# Reading a Nanobody Interface, One Change at a Time

## The site and the starting nanobody

The target was a DUF2384 domain-containing protein from Gammaproteobacteria. The face considered here posed a mixed chemical problem: greasy side chains on its helices lay among arginines and aspartates. A binder had to cover the greasy part without stranding the charges, and to place its own charges where they met opposite ones. Structures and outcomes alike were computed, the outcomes being judged from modelled complexes, and nothing was measured.

The target's sequence: MNYAHTVAKPDPADVLGKSTLNAGRHLGLSAEQVGEIIGRGRTSITRNGIDPTSKAGDLAMLLVRLYRSVHTLMGGDDANIRHFMTTNNRGTQGRPIDQIFRVDGLVRVVSYLDAMRGRA

The binder was a nanobody, numbered sequentially along the chain shown. Its starting sequence: QVQLQESGGGLVQAGGSLRLSCAASGTTSNIFITGWYRQAPGKERELVAGIGLSGFAFYADSVKGRFTISRDNAKNTVYLQMNSLKPEDTAVYYCAVEVGPGDSFDDLYTYWGQGTQVTVSS

Predicted starting complex, target first:
């Protein structure tokens, strides 16, 4: 018998909501901007979290991946992370901070960061 | 914890099609995003397509309209249908999954497959 199923776990929606807002803060985004990116209101995120099985959840996971990738590349330095986000990048064809408000731009920035991590 | 088996690669003429498969086994209940990446000789590994738990699919600009990612949850398998293939699509294609421990999304792990070669002849 596998007893792992009886262990209480944190609500995944609450966990994803907190992780997404945390990622946004380190990237230099307000909670309202995070909401705009994933298609949720700020208050809805804080009150209800983000359902990982929803479209908003999928977009949130991309934003968290973006943050994790840039955090790894910049040695966890918030100043360098925010500089990356606000500086025109030839590889992404714009400023990441502007681009991530459209799904195609978000994917482009994530893809760029994944490529840079793969150089190692 | 998670093992990925890619298949479906091969040699195909320009304009042709291939379907790649990525079958996941092991501890698969905590997979959140599955993606396909590719790496051509002398180039960086790049995201090609991904699919989330909702079924939301996203694509690199270079493959939009030609490639389609899909999932069969019953088989724990993700597919990449590649149509209208071009010589520049030649690369090793890798499946990757984002896996969480179940109590945090800050500590996701990426597991990579071993890759499958796709060669598109002109």
């Amino acid at each position: 018998m596998n007893y792992a199923h009886t262990v209480a776990k944190p609500d995944p929606a609450d966990v994803l909501g907190k992780s997404t807002l945390n990622a946004g803060r380190h990237l230099g985004l307000s909670a309202e901007q995070v909401g705009e990116i994933i298609g949720r209101g700020r208050t809805s995120i804080t009150r209800n979290g983000i359902d990982p099985t929803s479209k908003a959840g999928d977009l949130a996971m991309l934003l968290v991946r973006l943050y994790r990738s840039v955090h790894t590349l910049m040695g966890g330095d918030d100043a360098n992370i925010r500089h990356f986000m606000t500086t025109n990048n030839r590889g992404t064809q714009g400023r990441p901070i502007d681009q991530i408000f459209r799904v195609d731009g978000l994917v482009r920035v994530v893809s760029y960061l994944d490529a840079m991590r793969g150089r190692a | 914890q998670v093992q990925l088996q890619e298949s479906g690669g091969g040699l195909v003429q320009a304009g042709g099609s291939l379907r790649l498969s990525c079958a996941a086994s092991g501890t698969t209940s905590n997979i959140f995003i599955t993606g396909w990446y590719r790496q051509a000789p002398g180039k960086e590994r790049e995201l090609v397509a991904g699919i989330g738990l909702s079924g939301f699919a996203f694509y690199a600009d270079s493959v939009k309209g030609r490639f389609t990612i899909s999932r069969d949850n019953a088989k724990n398998t993700v597919y990449l249908q590649m149509n209208s293939l071009k010589p520049e699509d030649t690369a090793v294609y890798y499946c990757a999954v984002e896996v969480g421990p179940g109590d945090s999304f800050d500590d996701l792990y990426t597991y990579w497959g071993q890759g499958t070669q796709v060669t598109v002849s002109s």

In the starting model, Phe32 and Leu108 of the binder packed on the target's Met61, and Glu98 formed a salt bridge with the target's Arg65 and Arg68. Binder residues Leu53, Ser54 and Phe56, in CDR2, lay along the target's Pro52 to Leu59. Each variant below is compared with the parent, the best design up to that point.

## CDR1 and CDR3 on the helices

The first variant carried three changes, F32Y in CDR1 with E98F and L108W in CDR3. It was predicted to bind the target better, and all three changes passed into the parent. Tyr32 packed on the target's Met61 and Leu62 and hydrogen-bonded to Arg65. Phe98 gave up Glu98's salt bridge but packed on Leu62, Arg65, Val107 and Val110, while Trp108 packed on Val64 and Arg65. More aromatic surface on a greasy patch probably helped, though the pose also shifted and the three changes cannot be ranked.

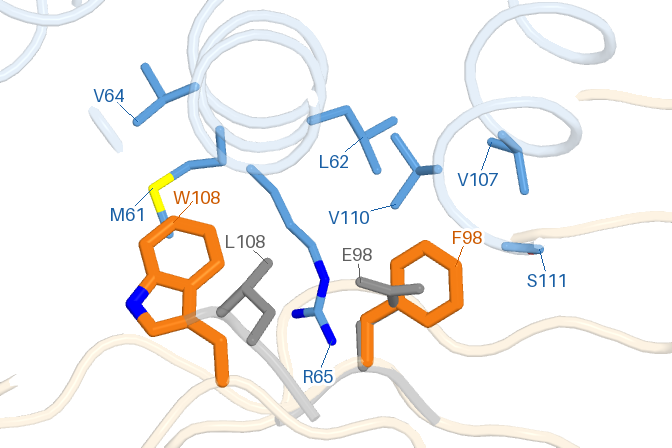
Close-up of E98F and L108W, with old side chains gray, new ones orange, and target residues including Met61, Leu62, Arg65 and Val110 blue. The close-ups each come from a single predicted structure, whose polar contacts are dashed; the discussion ignores those that don't recur across predictions.

The next variant changed one residue late in CDR3, T110V. Following T110V, this binder was expected to bind the target much less tightly, so Thr110 stayed. Thr110 had hydrogen-bonded to the target's Arg65 and Asp114; Val110 only packed on Arg65. Valine's side chain cannot hydrogen-bond, and the loss of a polar partner is a likely reason, although the pose moved as well.

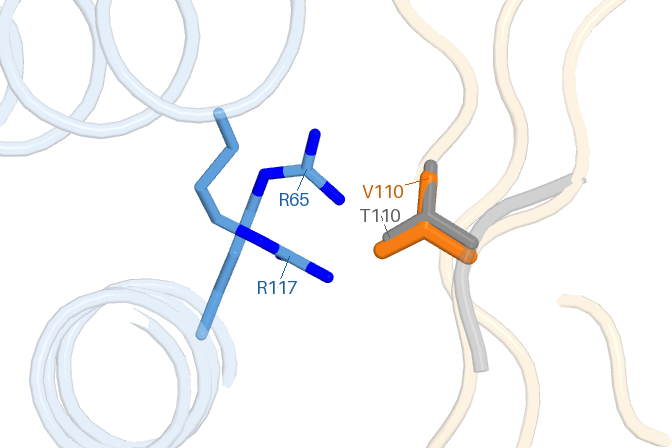
Close-up of T110V, with the target's Arg65 and Arg117 drawn.

Attention then returned to CDR1, with Y32S. It would seem that Y32S left predicted affinity for the target about where it was, and the parent kept Tyr32. Ser32 had no steady contact with the target, so the packing on Met61 and Leu62 and the hydrogen bond to Arg65 all disappeared. Thr110 also lost its bond to Arg65. The modelled contacts do not show why so much could go at so little cost.

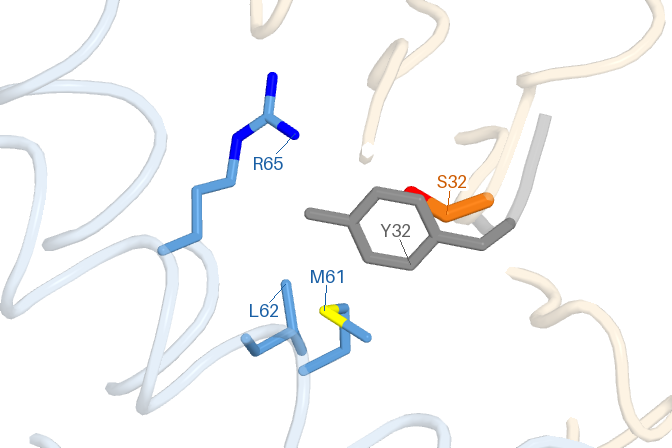
Close-up of Y32S, with the target's Met61, Leu62 and Arg65 drawn.

## CDR2 along the loop and helix edge

Gly52, in CDR2, lay close to the target's Asp58 with only slight contact. The change here was G52E. The comment attached to G52E is that it seemed to hurt predicted binding badly, and the glycine was retained. The model did not settle on a trustworthy placement for Glu52, so its contacts cannot be read. A negative side chain arriving near an aspartate is one plausible source of trouble.

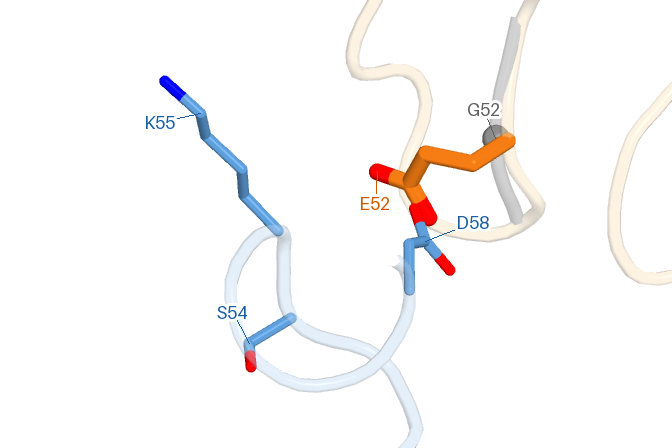
Close-up of G52E, with the target's Ser54, Lys55 and Asp58 drawn.

One position along, the change was L53I. The L53I variant was predicted to bind the target about as well as the parent, which kept Leu53. The backbone of residue 53 hydrogen-bonded to the target's Asp58 before and after, and Ile53 also packed on the target's Thr53. Leucine and isoleucine are alike in size and greasiness, which probably explains the small effect.

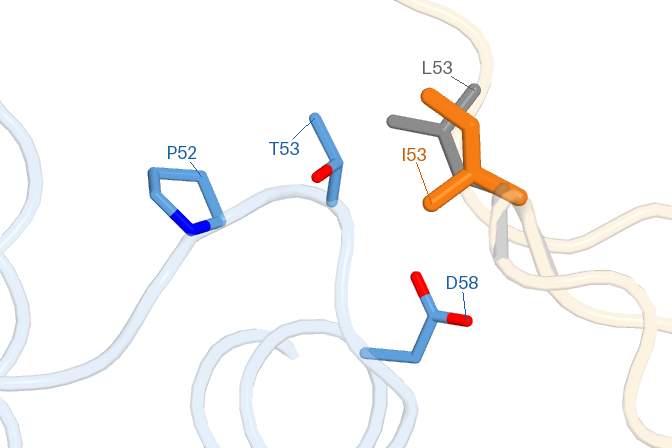
Close-up of L53I, with the target's Pro52, Thr53 and Asp58 drawn.

Two CDR2 changes came next, L53Y and A57T. Following L53Y and A57T, this binder was expected to bind the target more tightly, and both entered the parent. Tyr53 kept the backbone hydrogen bond to Asp58 and packed on the target's Thr53. Thr57, like Ala57 before it, made no steady contact. Tyrosine's larger surface may have helped, but Ile53 had reached Thr53 too without any gain, and the two changes were never separated.

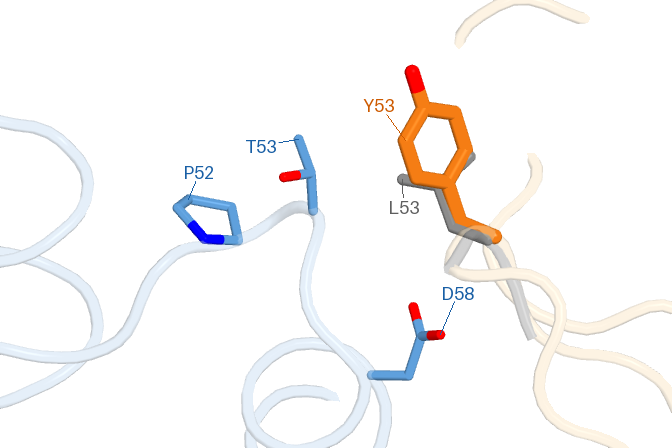
Close-up of L53Y, with the target's Pro52, Thr53 and Asp58 drawn.

## CDR1 and CDR3 changed together

The following variant combined Y32W in CDR1 with W108D and T110W in CDR3. It would seem that this trio left predicted affinity for the target far lower, and none was kept. Trp32 packed on the target's Asp58 and Met61 and hydrogen-bonded to Asp58. Asp108 lost Trp108's packing on Met61, Val64, Arg65 and Arg68, keeping only a backbone hydrogen bond, now to Arg65. Trp110 held on to Asp114 but not to the bond with Arg65. Putting a small charged residue where a broad aromatic had covered greasy surface probably contributed, but the blame cannot be divided.

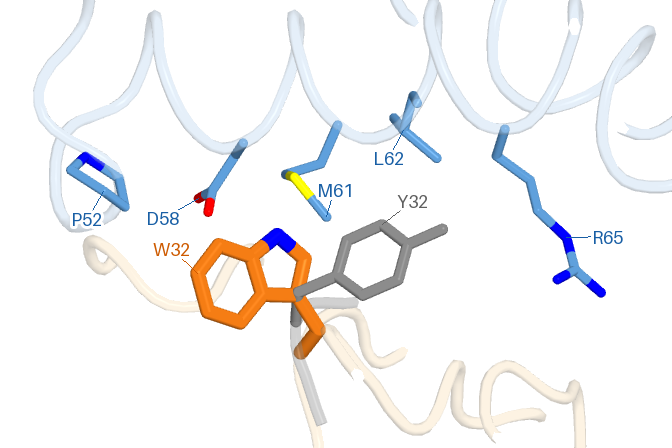
Close-up of Y32W, with the target's Pro52, Asp58, Met61, Leu62 and Arg65 drawn.

A milder pair touched two of the same positions, Y32F and W108L. The comment on Y32F with W108L is that the pair seemed to hurt predicted binding, and the parent stood. Phe32 still packed on Met61 and Leu62 but lost the hydrogen bond to Arg65. Leu108 merely grazed Arg65 and Arg117, where Trp108 had packed widely. Since Y32S had lost that same hydrogen bond at little cost, the smaller side chain at 108 is the likelier culprit, though the pair was not split.

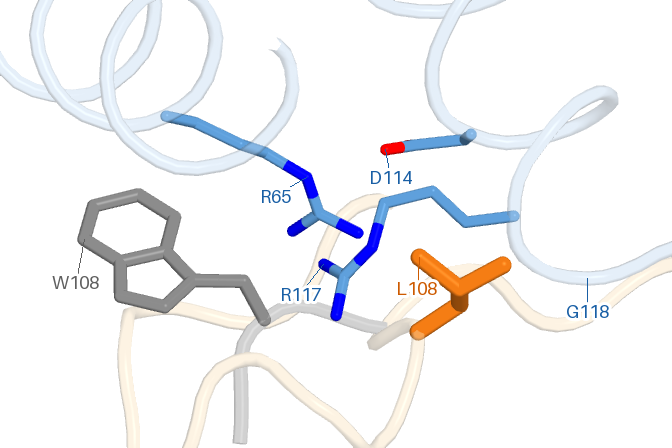
Close-up of W108L, with the target's Arg65, Asp114, Arg117 and Gly118 drawn.

## CDR2 and its neighbors on the target

Phe56, in CDR2, packed on the target's Lys55, Asp58, Leu59 and Val103. The change was F56W. The F56W variant was predicted to bind the target about as well as the parent, and Phe56 stayed. Trp56 packed on the same four residues and added a hydrogen bond to Asp58, while the neighboring Ser54 lost its own hydrogen bonds to Asp58. Gain and loss may roughly have cancelled.

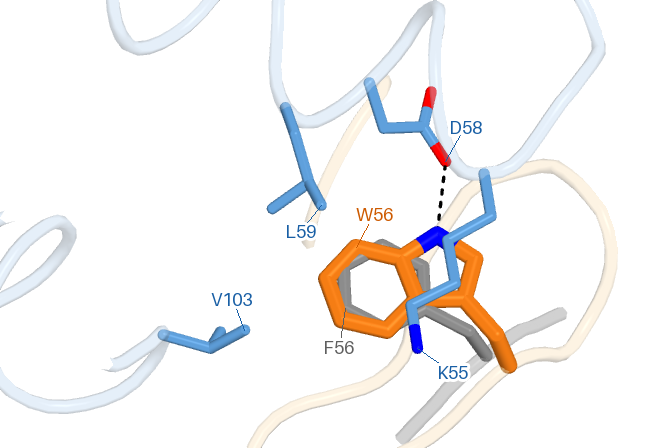
Close-up of F56W, with the target's Lys55, Asp58, Leu59 and Val103 drawn.

The next variant paired Y53F with F56L. Following Y53F and F56L, this binder was expected to bind the target as tightly as the parent, which was left unchanged. Phe53 kept both the packing on Thr53 and the backbone hydrogen bond to Asp58. Leu56 still packed on Lys55, Leu59 and Val103, though no longer on Asp58. Both replacements were greasy, which probably preserved most of what mattered.

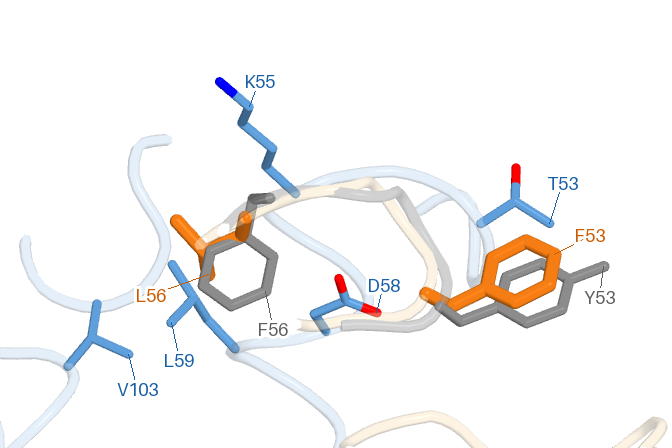
Close-up of Y53F and F56L, with the target's Thr53, Lys55, Asp58, Leu59 and Val103 drawn.

Position 52 was then revisited with G52N. It would seem that G52N left predicted affinity for the target far lower, and Gly52 remained. The binder settled in a different pose, with Asn52 only lightly touching the target's Thr72, Leu73, Met74 and Gly75. Asparagine carries no charge, so repulsion from Asp58 cannot be the whole story at this position; the added bulk may matter for both replacements.

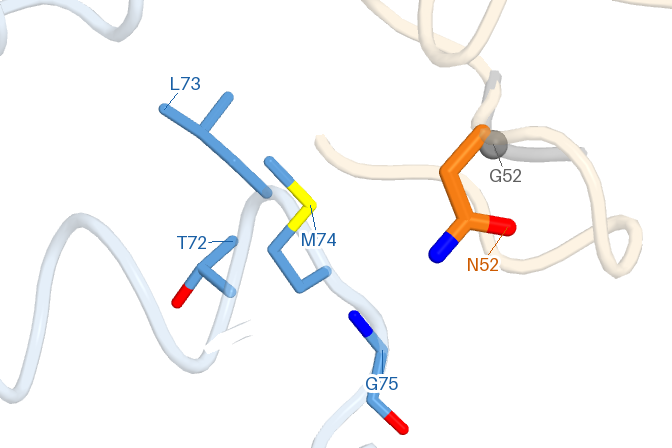
Close-up of G52N, with the target's Thr72, Leu73, Met74 and Gly75 drawn.

## CDR1 and the middle of CDR3

Tyr32 was changed again, this time by Y32I. The comment on Y32I is that it seemed to hurt predicted binding badly, so the tyrosine stayed. Ile32 packed on the target's Asp58 and Met61, losing Leu62 and the hydrogen bond to Arg65, and Phe98 lost its packing on Leu62. These losses do not explain the result well, because Ser32 had given up more of its own contacts and held level.

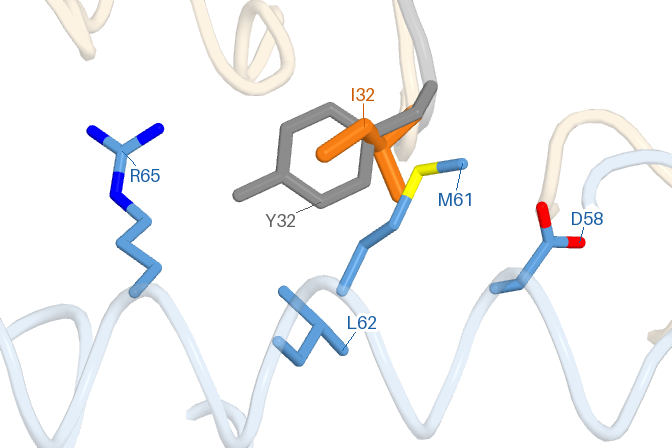
Close-up of Y32I, with the target's Asp58, Met61, Leu62 and Arg65 drawn.

In mid-CDR3, Gly102 had no steady contact with the target. The change was G102L. The G102L variant was predicted to bind the target better, and Leu102 joined the parent. It packed on the target's Pro12, Leu16, Pro52 and Met61, and the backbone of Trp108 now hydrogen-bonded to Arg119. A greasy side chain meeting greasy neighbors is the likely reason, and here a single change earns the credit.

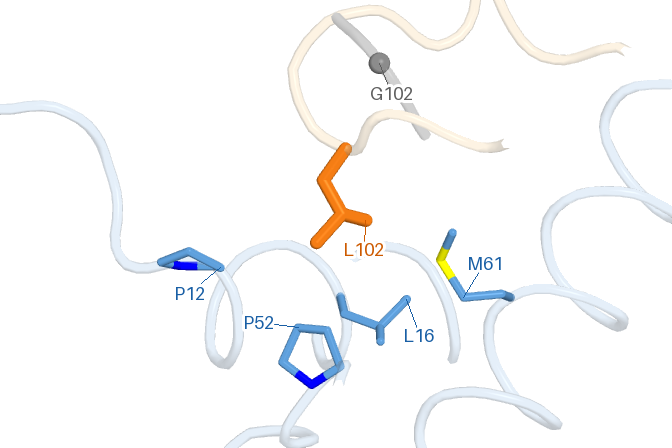
Close-up of G102L, with the target's Pro12, Leu16, Pro52 and Met61 drawn.

The new residue was then altered along with its neighbor in CDR3, by L102Y and W108R. Following L102Y and W108R, this binder was expected to bind the target much less tightly, and the parent kept Leu102 and Trp108. Tyr102 packed on the same residues as Leu102 and added a backbone hydrogen bond to Arg68. Arg108, however, had no steady contact, and the salt bridge from the binder's Asp106 to Arg68 was lost. Positive charge near the target's arginines probably suited position 108 poorly, but the changes were not tested apart.

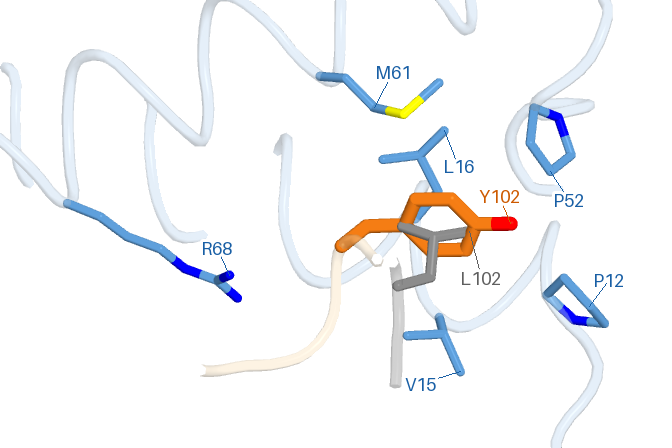
Close-up of L102Y, with the target's Pro12, Val15, Leu16, Pro52, Met61 and Arg68 drawn.

Another change at CDR1 was Y32R. It would seem that Y32R left predicted affinity for the target lower, and Tyr32 was retained. In this parent Tyr32 packed on Met61 and Leu62; Arg32 packed only on Met61, and the Trp108 backbone bond to Arg119 was lost. Bringing a positive charge near the target's Arg65 is a plausible cause.

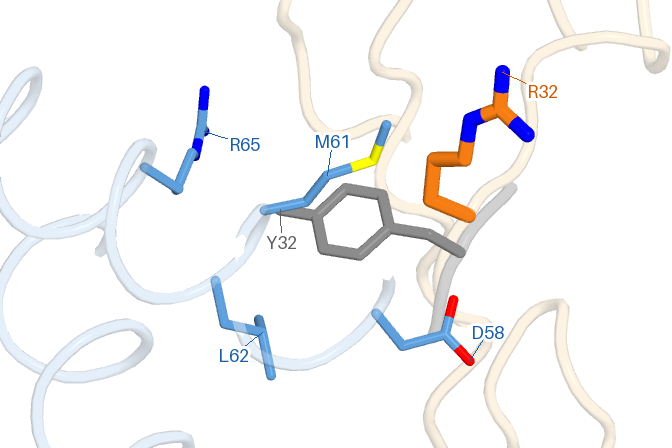
Close-up of Y32R, with the target's Asp58, Met61, Leu62 and Arg65 drawn.

## The assembled interface

The best design overall was the parent that G102L produced, which carried F32Y, L53Y, A57T, E98F, G102L and L108W. It was predicted to bind far better than the starting nanobody. Its sequence: QVQLQESGGGLVQAGGSLRLSCAASGTTSNIYITGWYRQAPGKERELVAGIGYSGFTFYADSVKGRFTISRDNAKNTVYLQMNSLKPEDTAVYYCAVFVGPLDSFDDWYTYWGQGTQVTVSS

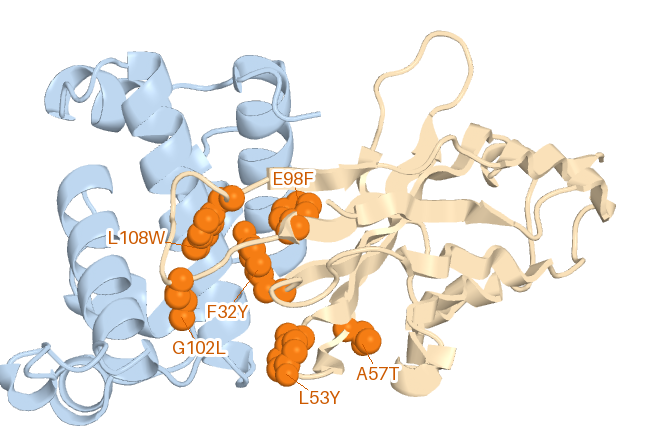
The whole final complex, with the target pale blue, the binder pale orange, and the side chains that differ from the start shown as orange spheres.

## What this target wants from a binder

The predictions favor a greasy, largely aromatic CDR3 surface over the helices. Leu102 has the clearest support, covering the target's Pro12, Leu16, Pro52 and Met61. Trp108 and Phe98 fit the same picture, but they arrived together with Tyr32. Every replacement of Trp108 did worse, always in company with other changes, so a broad aromatic there is favored rather than proven.

Position 110 appears to need a side chain that can hydrogen-bond near the target's Arg65 and Asp114; threonine did this, and valine cost a great deal. Position 52 is best left as glycine, since both larger side chains were strongly disfavored.

The rest of CDR2 was more forgiving. Position 53 accepted several greasy or aromatic residues while its backbone held Asp58, and tyrosine came with a gain shared with A57T. Position 56 seems to need a greasy side chain, aromatic or not. At position 32 tyrosine is a sound choice and serine was tolerated, whereas isoleucine and arginine were disfavored, isoleucine for reasons the contacts leave open. Above all, the predictions advise against adding positive charge near the target's arginines, where a negative residue such as the binder's Asp106 can instead pair with Arg68.